# Designing a minibinder against a bacterial response regulator

Target, a DNA-binding response regulator from Bacteria (possibly one domain of it): MNNTGKSWSVIVADDHGIIRHALKDVLGDDSSYVVVGEAADSEQATQLVLQKKPDLLILDLGLPGKSGIEVLYELKREEVATKVLVLTMYDDEPKVRHALAAGADGYTIKNISPEEMLTALDTIRKGEIYLHPRFEYLRAEIDKIRKKAAADKFADPLQRLSRREREVFYMLADGMPNRVIAKKLFISPRTVETHRARVIKKLGFHSTTDLVRYAIRHDLMCA

Starting minibinder, 64 residues: QKKRKKALKKAEKQLKKEKKRLKKEGGGRRNSTNLLQAYLQLSQKFDKKDKKILDEFALKLMKE

Predicted structure:
């Protein structure tokens, strides 16, 4: 009972306006939740969570830019208390396992009913992990998945990179030349090259082409 | 090419039909969720650009 009398603040992150609108309508009928922000891409989602420190983030994995999996890792690195419900079109088991390993507090699919959505949020509010019934068979494995991820220093694919190096990683993956990266980060092109070399070395690449492959293989960006 | 444009217009017409049906049934505030489900079903066959067009159309219908 001790936390049920307060509304939980929610950020909704999805690049489809109709989805954000429908979620706001569902949550608007329930005084337990209040939507305090919306994000249409992964950078907005991360920035809003860090700024507003909501109780919940409803997160699409297919956001433009960085994937929602990387958003999960960013929030984990920043040690935020925000709970994350993944709401996505991806229904394959490897994706569910990766989201759980990255710290998701729930995983469901966008065809969920309003009733099931509220049940998912209420489950997470009680400190439990929500799984769509399709994935309930994974429940017995959740502790193992999370324990293995916590013990493996390479589970987070970009853990070895500094914050600035992660920024450079994604700009390189997007195909930006050094001079554009330098402008966006307010540093010299020489400093960009230093970060680029460190990223390549730390991740064991031979070229920038390997960087894009790595990002896709580890669900860090959508193809 | 013209086939894709025709399919998009057909999907828009179907969304209008579904909105009208939901209004007649008096679904109240949950109508946006039902229209979302129609959008998700209709949009599966479209590329990202056409999905965005359909998304914007569906959002307009929902806000009327």
């Amino acid at each position: 009972m001790n936390n049920t009398g307060k509304s939980w603040s929610v950020i909704v992150a999805d690049d489809h306006g109709i989805i954000r609108h429908a979620l706001k309508d569902v949550l608007g009928d329930d005084s337990s939740y209040v939507v305090v922000g919306e994000a249409a891409d992964s950078e907005q989602a991360t920035q809003l969570v860090l700024q507003k420190k909501p109780d919940l983030l409803i997160l699409d994995l297919g956001l433009p830019g960085k994937s929602g999996i990387e958003v999960l890792y960013e929030l984990k690195r920043e040690e935020v208390a925000t709970k994350v419900l993944v709401l996505t079109m991806y229904d394959d088991e490897p994706k569910v396992r990766h989201a759980l390993a990255a710290g998701a507090d729930g995983y469901t699919i966008k065809n969920i009913s309003p009733e099931e959505m509220l049940t998912a949020l209420d489950t997470i509010r009680k400190g439990e992990i929500y799984l769509h019934p399709r994935f309930e068979y994974l429940r017995a494995e959740i502790d193992k998945i999370r324990k293995k991820a916590a013990a493996d220093k390479f589970a987070d694919p970009l853990q070895r990179l500094s914050r600035r190096e992660r920024e450079v990683f994604y700009m390189l993956a997007d195909g930006m030349p050094n001079r554009v990266i330098a402008k966006k980060l307010f540093i010299s092109p020489r400093t960009v090259e230093t970060h680029r070399a460190r990223v390549i070395k730390k991740l064991g690449f031979h070229s920038t082409t390997d960087l894009v492959r790595y990002a896709i293989r580890h669900d860090l960006m959508c193809a | 090419q013209k086939k894709r444009k025709k399919a998009l217009k057909k999907a828009e017409k179907q969304l209008k039909k579904e909105k009208k049906r939901l209004k007649k049934e008096g679904g109240g505030r949950r109508n946006s969720t039902n229209l979302l489900q129609a959008y998700l079903q209709l949009s599966q066959k479209f590329d990202k650009k056409d999905k965005k067009i359909l998304d914007e159309f569906a959002l307009k219908l929902m806000k009327e």

## The site

Response regulators are bacterial signalling proteins, many of which control genes by binding DNA. The starting design meets this one through two helices and the loop before them. In what follows, mutations are always in the binder, and residues of the target are labelled as such.

In the binder's second helix, Leu36 packs on target Ile18, Ile19 and Ala22, a nonpolar patch. Tyr39 also sits on target Ile18, and Leu40 lies against target Lys110. Near the start of this helix, Ser32 hydrogen-bonds to target Asp25 and Thr33 touches target Pro114, while Arg29, in the loop, packs on target Asp29. Gln37 hydrogen-bonds to the backbone of target Lys110.

In the third helix, Asp55 packs on target His16 and hydrogen-bonds to the backbone of target Gly17 and Ile18. Ala58, Leu59, Met62 and Lys63 continue along target Gly17, Ile18 and His21.

The structures and the effects below all come from a prediction model's own scoring of the interface; no experiment has tested them. Each variant is compared with the working design, which at first is the starting design.

## R30Y + D55T

This variant pairs a mutation at the start of helix 2 with one in helix 3. Predicted binding is greatly reduced, and the working design stays as it is. Arg30 has only a slight contact with target Pro114, whereas Asp55 holds target His16 and the Gly17–Ile18 backbone. The model no longer places the variant dependably. Thr can still hydrogen-bond, so the contacts alone don't explain the loss, and the two mutations can't be separated.

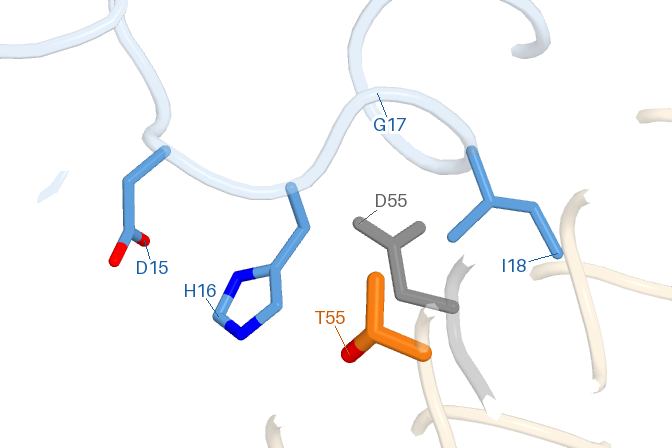
Close-up of D55T with target residues Asp15, His16, Gly17 and Ile18; the old side chain is gray, the new one orange and the target blue. Each close-up shows one of several predicted models, with close polar atoms joined by dashes; the text goes by what most predictions agree on, which may be fewer bonds.

## R30Y + D55S + L59W + M62L

Here R30Y returns alongside three helix 3 mutations. The combination is computed to be unfavorable, and none of it is kept. In the working design, Leu59 packs on target Gly17 and His21, and Met62 on target Ile18 and His21. No trustworthy docking emerges for the variant. Trp is much larger than Leu, so crowding at position 59 is one possible reason, though not one this combination can isolate.

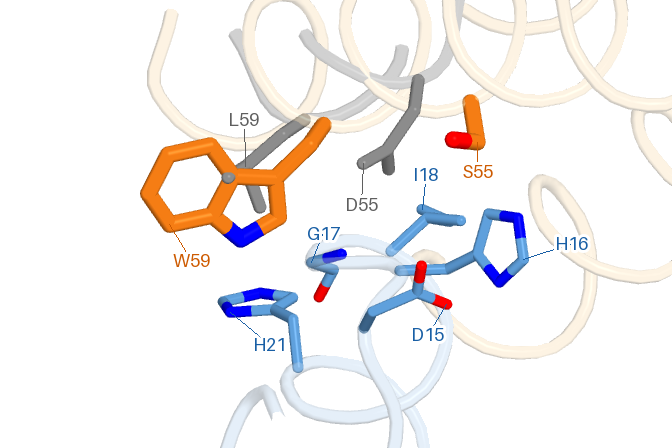
Close-up of L59W and D55S with target residues Asp15, His16, Gly17, Ile18 and His21.

## L35V + L40V + L59R + M62F

Both helices change in this variant. Predicted binding drops sharply, so the working design is retained. Leu35 only grazes target Ile18, but Leu40, Leu59 and Met62 all make fuller contacts, and the model can't reproduce them with confidence. Arg puts a long, charged side chain where nonpolar Leu59 was, which may contribute.

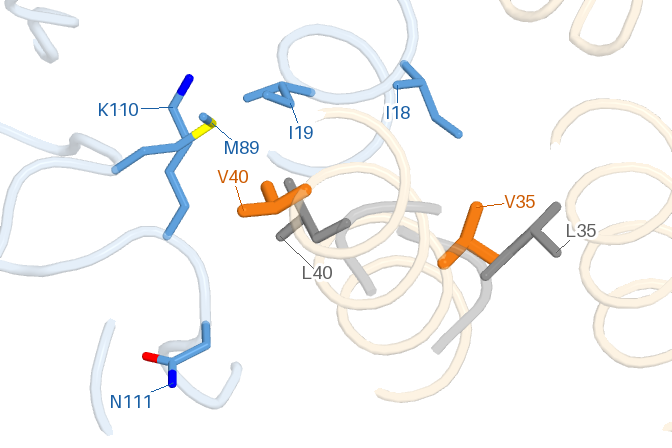
Close-up of L40V and L35V with target residues Ile18, Ile19, Met89, Lys110 and Asn111.

## L36P

A single mutation replaces the Leu on the nonpolar patch. Predicted binding is essentially unchanged, and Leu36 stays in the working design. Pro36 still packs on target Ile18 and Ala22 but leaves target Ile19. Nearby, Tyr39 gains packing and a hydrogen bond with target His16, and Leu40 reaches target Ile19. These gains may offset what the smaller Pro gives up.

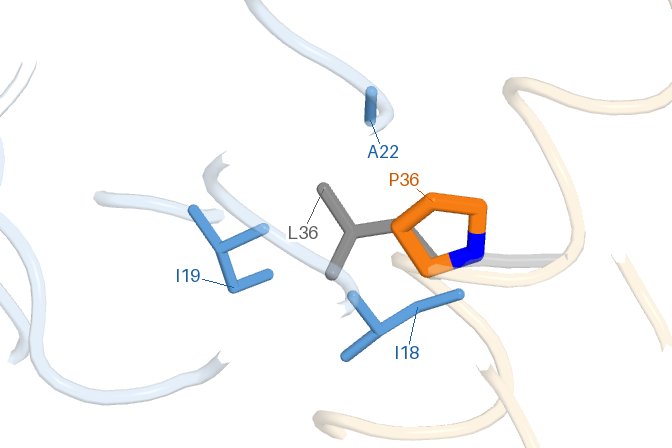
Close-up of L36P with target residues Ile18, Ile19 and Ala22.

## L36D + L40V + D55N + A58I

This variant changes two positions in each helix. It is computed to be strongly unfavorable and is not carried forward. Leu36 and Ala58 both pack on nonpolar target residues, and the modelled interface loses its definition when they change together with Leu40 and Asp55. A negative charge at position 36 would suit the patch of target Ile18, Ile19 and Ala22 poorly, a likely but unisolated cause.

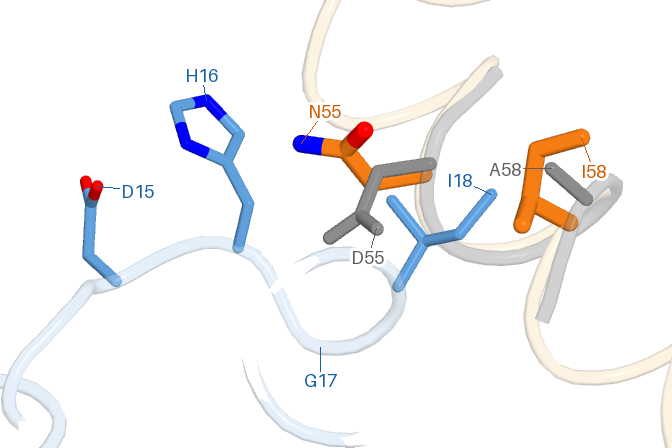
Close-up of D55N and A58I, with the variant laid onto the earlier design's pose, and target residues Asp15, His16, Gly17 and Ile18.

## T33V + L36N + M62K + K63T

Two mutations fall in each helix again. Predicted binding is much weaker, and the working design does not change. Thr33 had packed on target Pro114, Met62 on target Ile18 and His21, and Lys63 on target His21; none of these contacts can be read reliably in the variant. Asn36 and Lys62 put polar or charged groups against nonpolar target residues, which probably hurts.

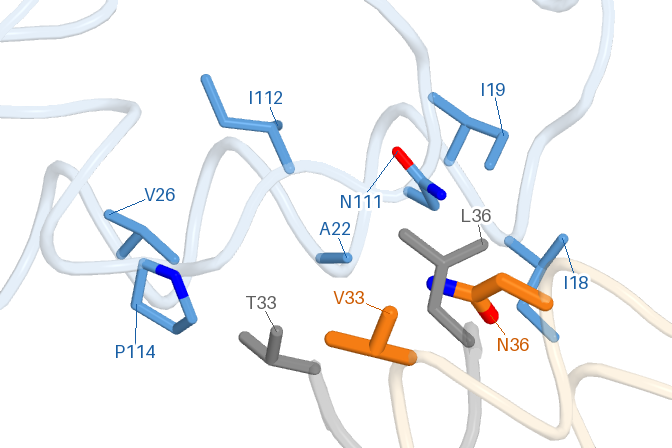
Close-up of L36N and T33V with target residues Ile18, Ile19, Ala22, Val26, Asn111, Ile112 and Pro114.

## L35N

This mutation stands alone, so its effect is isolated. It is computed to be highly unfavorable, and Leu35 is kept. That is striking, because Leu35 has only a marginal contact with target Ile18. The target contacts don't account for the size of the loss; perhaps a nonpolar residue here helps hold the binder's own helices together.

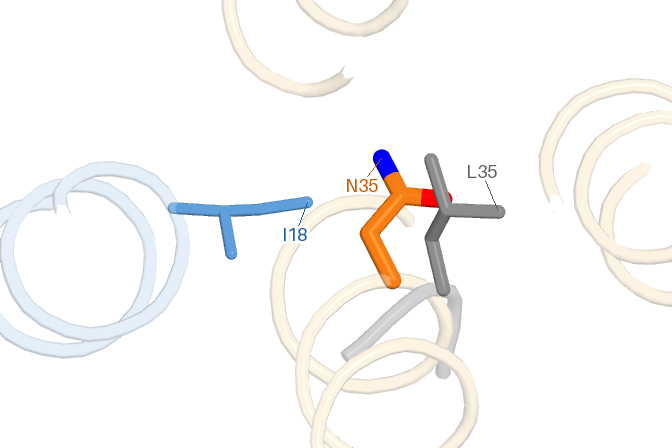
Close-up of L35N with target residue Ile18.

## L35M + A58F

One mutation in each helix changes the surroundings of target Ile18. Predicted binding falls steeply, leaving the working design in place. Ala58 packs closely on target Ile18, and the model finds no convincing arrangement with Phe there and Met at 35. Phe is far bulkier than Ala, so a lack of room is a reasonable inference.

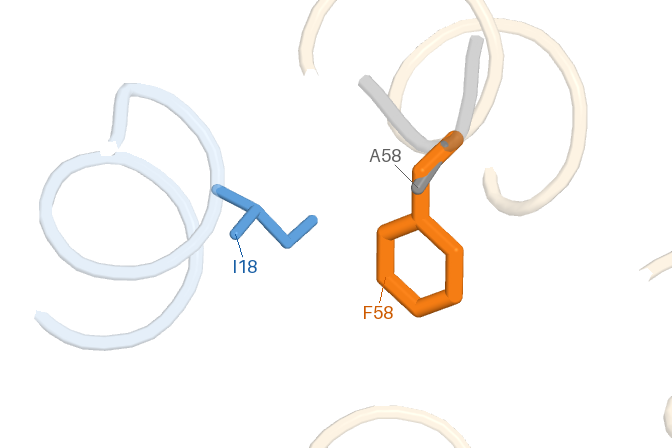
Close-up of A58F with target residue Ile18.

## L35A + L36Y + Y39L + L59H

Three neighbors in helix 2 change with one residue in helix 3. The set is predicted to be very unfavorable and is dropped. Leu36 and Tyr39 both pack on target Ile18 in the working design, and the variant's pose is too uncertain to show what replaces them. Tyr is larger than Leu and brings a polar hydroxyl to the nonpolar patch, which may be part of the problem.

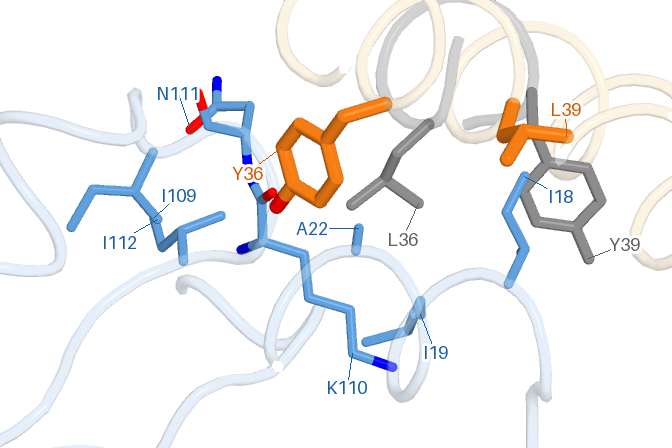
Close-up of L36Y and Y39L, with the variant laid onto the earlier design's pose, and target residues Ile18, Ile19, Ala22, Ile109, Lys110, Asn111 and Ile112.

## L36I + L40K + D55M + K63H

This variant spans both helices. Predicted binding is again greatly reduced, and the working design holds. Leu40 packs on target Lys110, so Lys40 would bring one positive charge toward another. Met55 cannot replace the side-chain hydrogen bonds of Asp55. Either could matter, but the uncertain model and the joint changes leave the cause open.

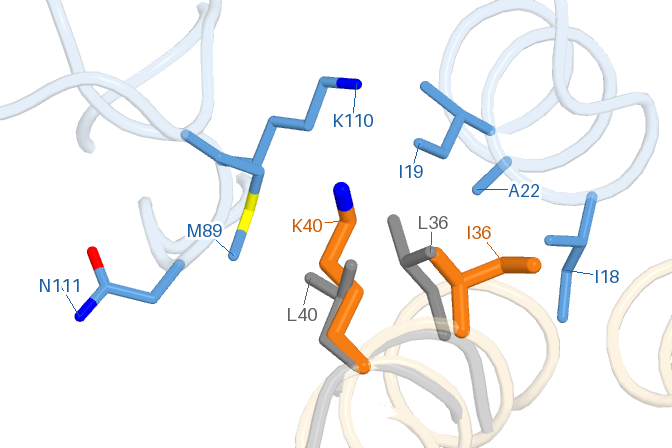
Close-up of L36I and L40K, with the variant laid onto the earlier design's pose, and target residues Ile18, Ile19, Ala22, Met89, Lys110 and Asn111.

## R29L + S32Q + D55H + L59N

Here the loop, helix 2 and helix 3 all change. The result is computed to be strongly unfavorable, so nothing is adopted. Arg29 faces target Asp29 and Ser32 hydrogen-bonds to target Asp25; with the new residues, neither contact is modelled with any certainty. Leu29 lacks the positive charge that suits an acidic neighbor, a plausible share of the loss.

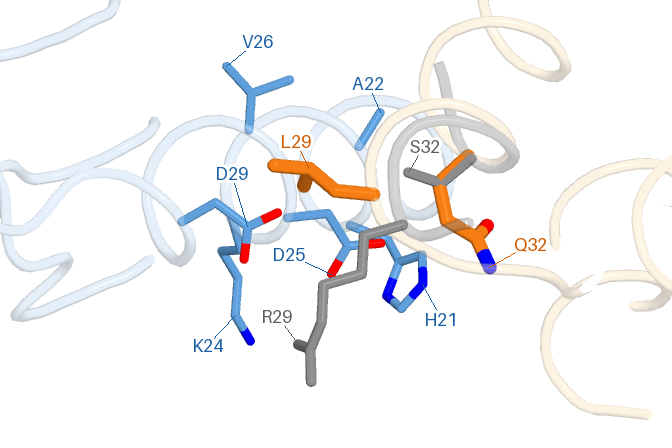
Close-up of R29L and S32Q with target residues His21, Ala22, Lys24, Asp25, Val26 and Asp29.

## L40M + M62H

One mutation sits in each helix. Predicted binding is reduced, and both original residues remain. Leu40 had rested on target Lys110 and Met62 on target Ile18 and His21, but the variant yields no dependable contacts. Met is a close match for Leu, while His is more polar than Met and may suit target Ile18 less well.

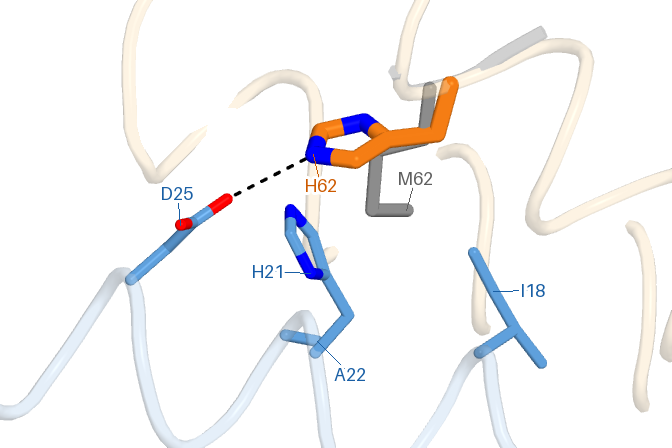
Close-up of M62H with target residues Ile18, His21, Ala22 and Asp25.

## L40F + D55N

This variant again pairs the two helices. It is predicted to bind far less well, and the working design is unaltered. The contacts of Leu40 with target Lys110, and of Asp55 with target His16 and the nearby backbone, are no longer resolved. Asn keeps the ability to hydrogen-bond but loses the charge, and Phe is bulkier than Leu; the data don't say which matters.

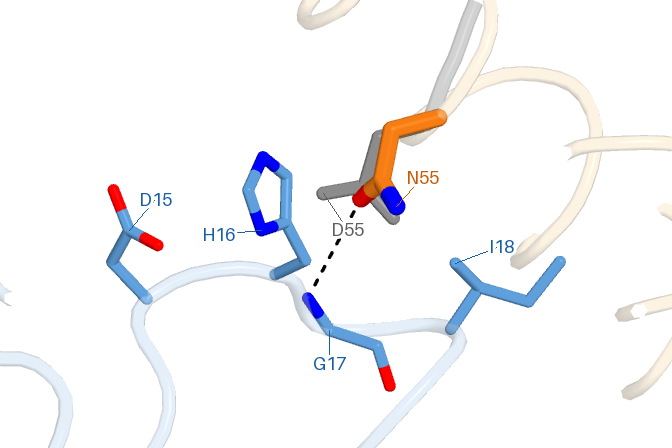
Close-up of D55N with target residues Asp15, His16, Gly17 and Ile18.

## T33W + L59V

A large aromatic replaces Thr in helix 2, and a smaller nonpolar residue replaces Leu in helix 3. Predicted binding is greatly improved, and both mutations enter the working design. Thr33 touched only target Pro114. Trp33 packs on target Ala22, Leu23, Val26, Ile112, Ser113, Pro114 and Met117, and its side chain hydrogen-bonds to the backbone of target Ile112. Val59 keeps target Gly17 and exchanges His21 for Ile18, while Arg29 now also packs on target Asp25. The broad, mostly nonpolar surface of Trp is the likeliest source of the gain, although L59V was not tested separately.

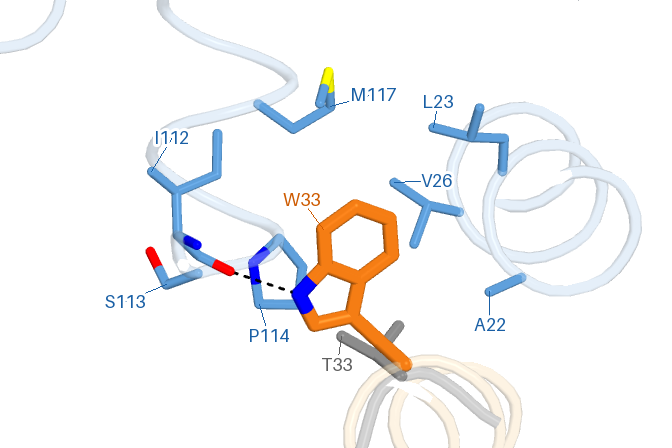
Close-up of T33W with target residues Ala22, Leu23, Val26, Ile112, Ser113, Pro114 and Met117.

## L35M + K48E + D55S + M62V

These mutations are made on the design carrying Trp33 and Val59. Together they are computed to be favorable, and all of them are carried forward. Ser55 preserves its predecessor's packing on target His16 and hydrogen bonds to the backbone of target Gly17 and Ile18. Val62 likewise keeps target Ile18 and His21, and Met35 still makes only a glancing contact with target Ile18.

Glu48 adds a hydrogen bond to target His16, though it lies near the like-charged target Asp15. Lys52 now packs on that Asp15 and Lys63 on target His21, while Arg29 leaves target Asp25. The new polar contacts may explain the gain, but no single mutation can claim it.

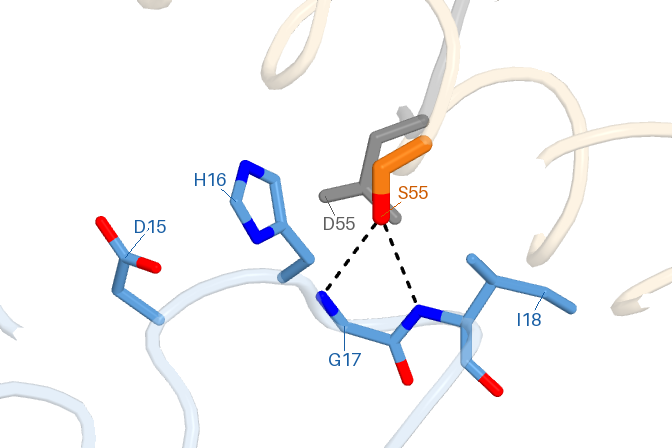
Close-up of D55S with target residues Asp15, His16, Gly17 and Ile18.

## L36M

This lone mutation returns to the nonpolar patch, now in the updated design. Predicted binding is improved, and Met36 is kept. It packs on target Ile19 and Ala22 but gives up Ile18. Around it, Tyr39 gains target His16, and Leu40 gains target Ile19 and Met89. Met is nonpolar and flexible, which may let it settle on the patch while its neighbors make wider contact.

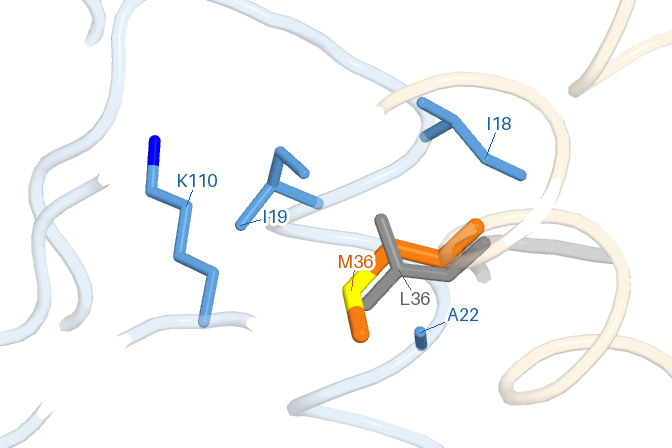
Close-up of L36M with target residues Ile18, Ile19, Ala22 and Lys110.

## The best design

The last working design is the overall best, with predicted binding far better than the start. It carries T33W, L35M, L36M, K48E, D55S, L59V and M62V.

Final sequence: QKKRKKALKKAEKQLKKEKKRLKKEGGGRRNSWNMMQAYLQLSQKFDEKDKKILSEFAVKLVKE

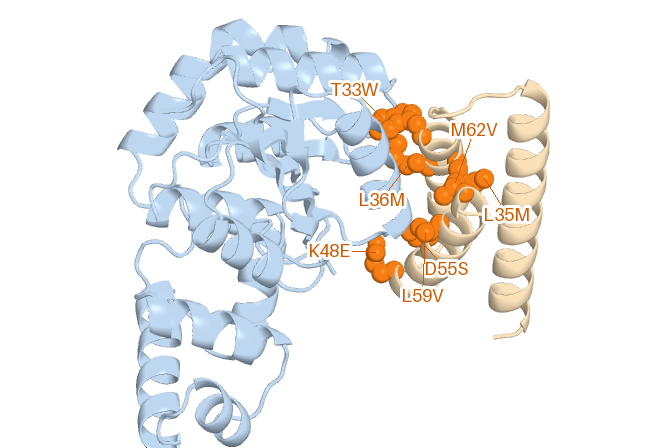
The whole final complex, with the target pale blue, the binder pale orange and the side chains that differ from the start shown as orange spheres.

## What this target wants from a binder

The predictions favor a large aromatic at position 33, where Trp covers the nonpolar surface from target Ala22 to Met117. Beside it, position 36 favors a flexible nonpolar side chain: Met gains on its own and Pro is neutral, while Asp, Asn, Tyr and Ile appear only in losing combinations. Tyr39 and Leu40 complete this face, and every replacement tried at either position comes in a variant that loses.

In helix 3, position 55 favors a small side chain that hydrogen-bonds to the backbone of target Gly17 and Ile18. Ser does this in the best design, yet it also appears in a losing combination, so its own effect is unsettled. Compact nonpolar residues serve at 58, 59 and 62: Ala, Val and Val. Larger residues at 58 and polar or charged ones at 59 and 62 are best avoided, with the caution that they were always tested in company.

Charge matters around the rim. Arg29 and Arg30 form modelled salt bridges with target Asp29 and Glu115, as Lys52 does with target Asp15, so basic residues fit there. Glu48 is useful for its hydrogen bond to target His16, despite the nearby acid.

Finally, position 35 should stay nonpolar even though it hardly meets the target. Asn there, tested alone, is among the clearest predicted failures, a reminder that a residue can matter without touching the target much.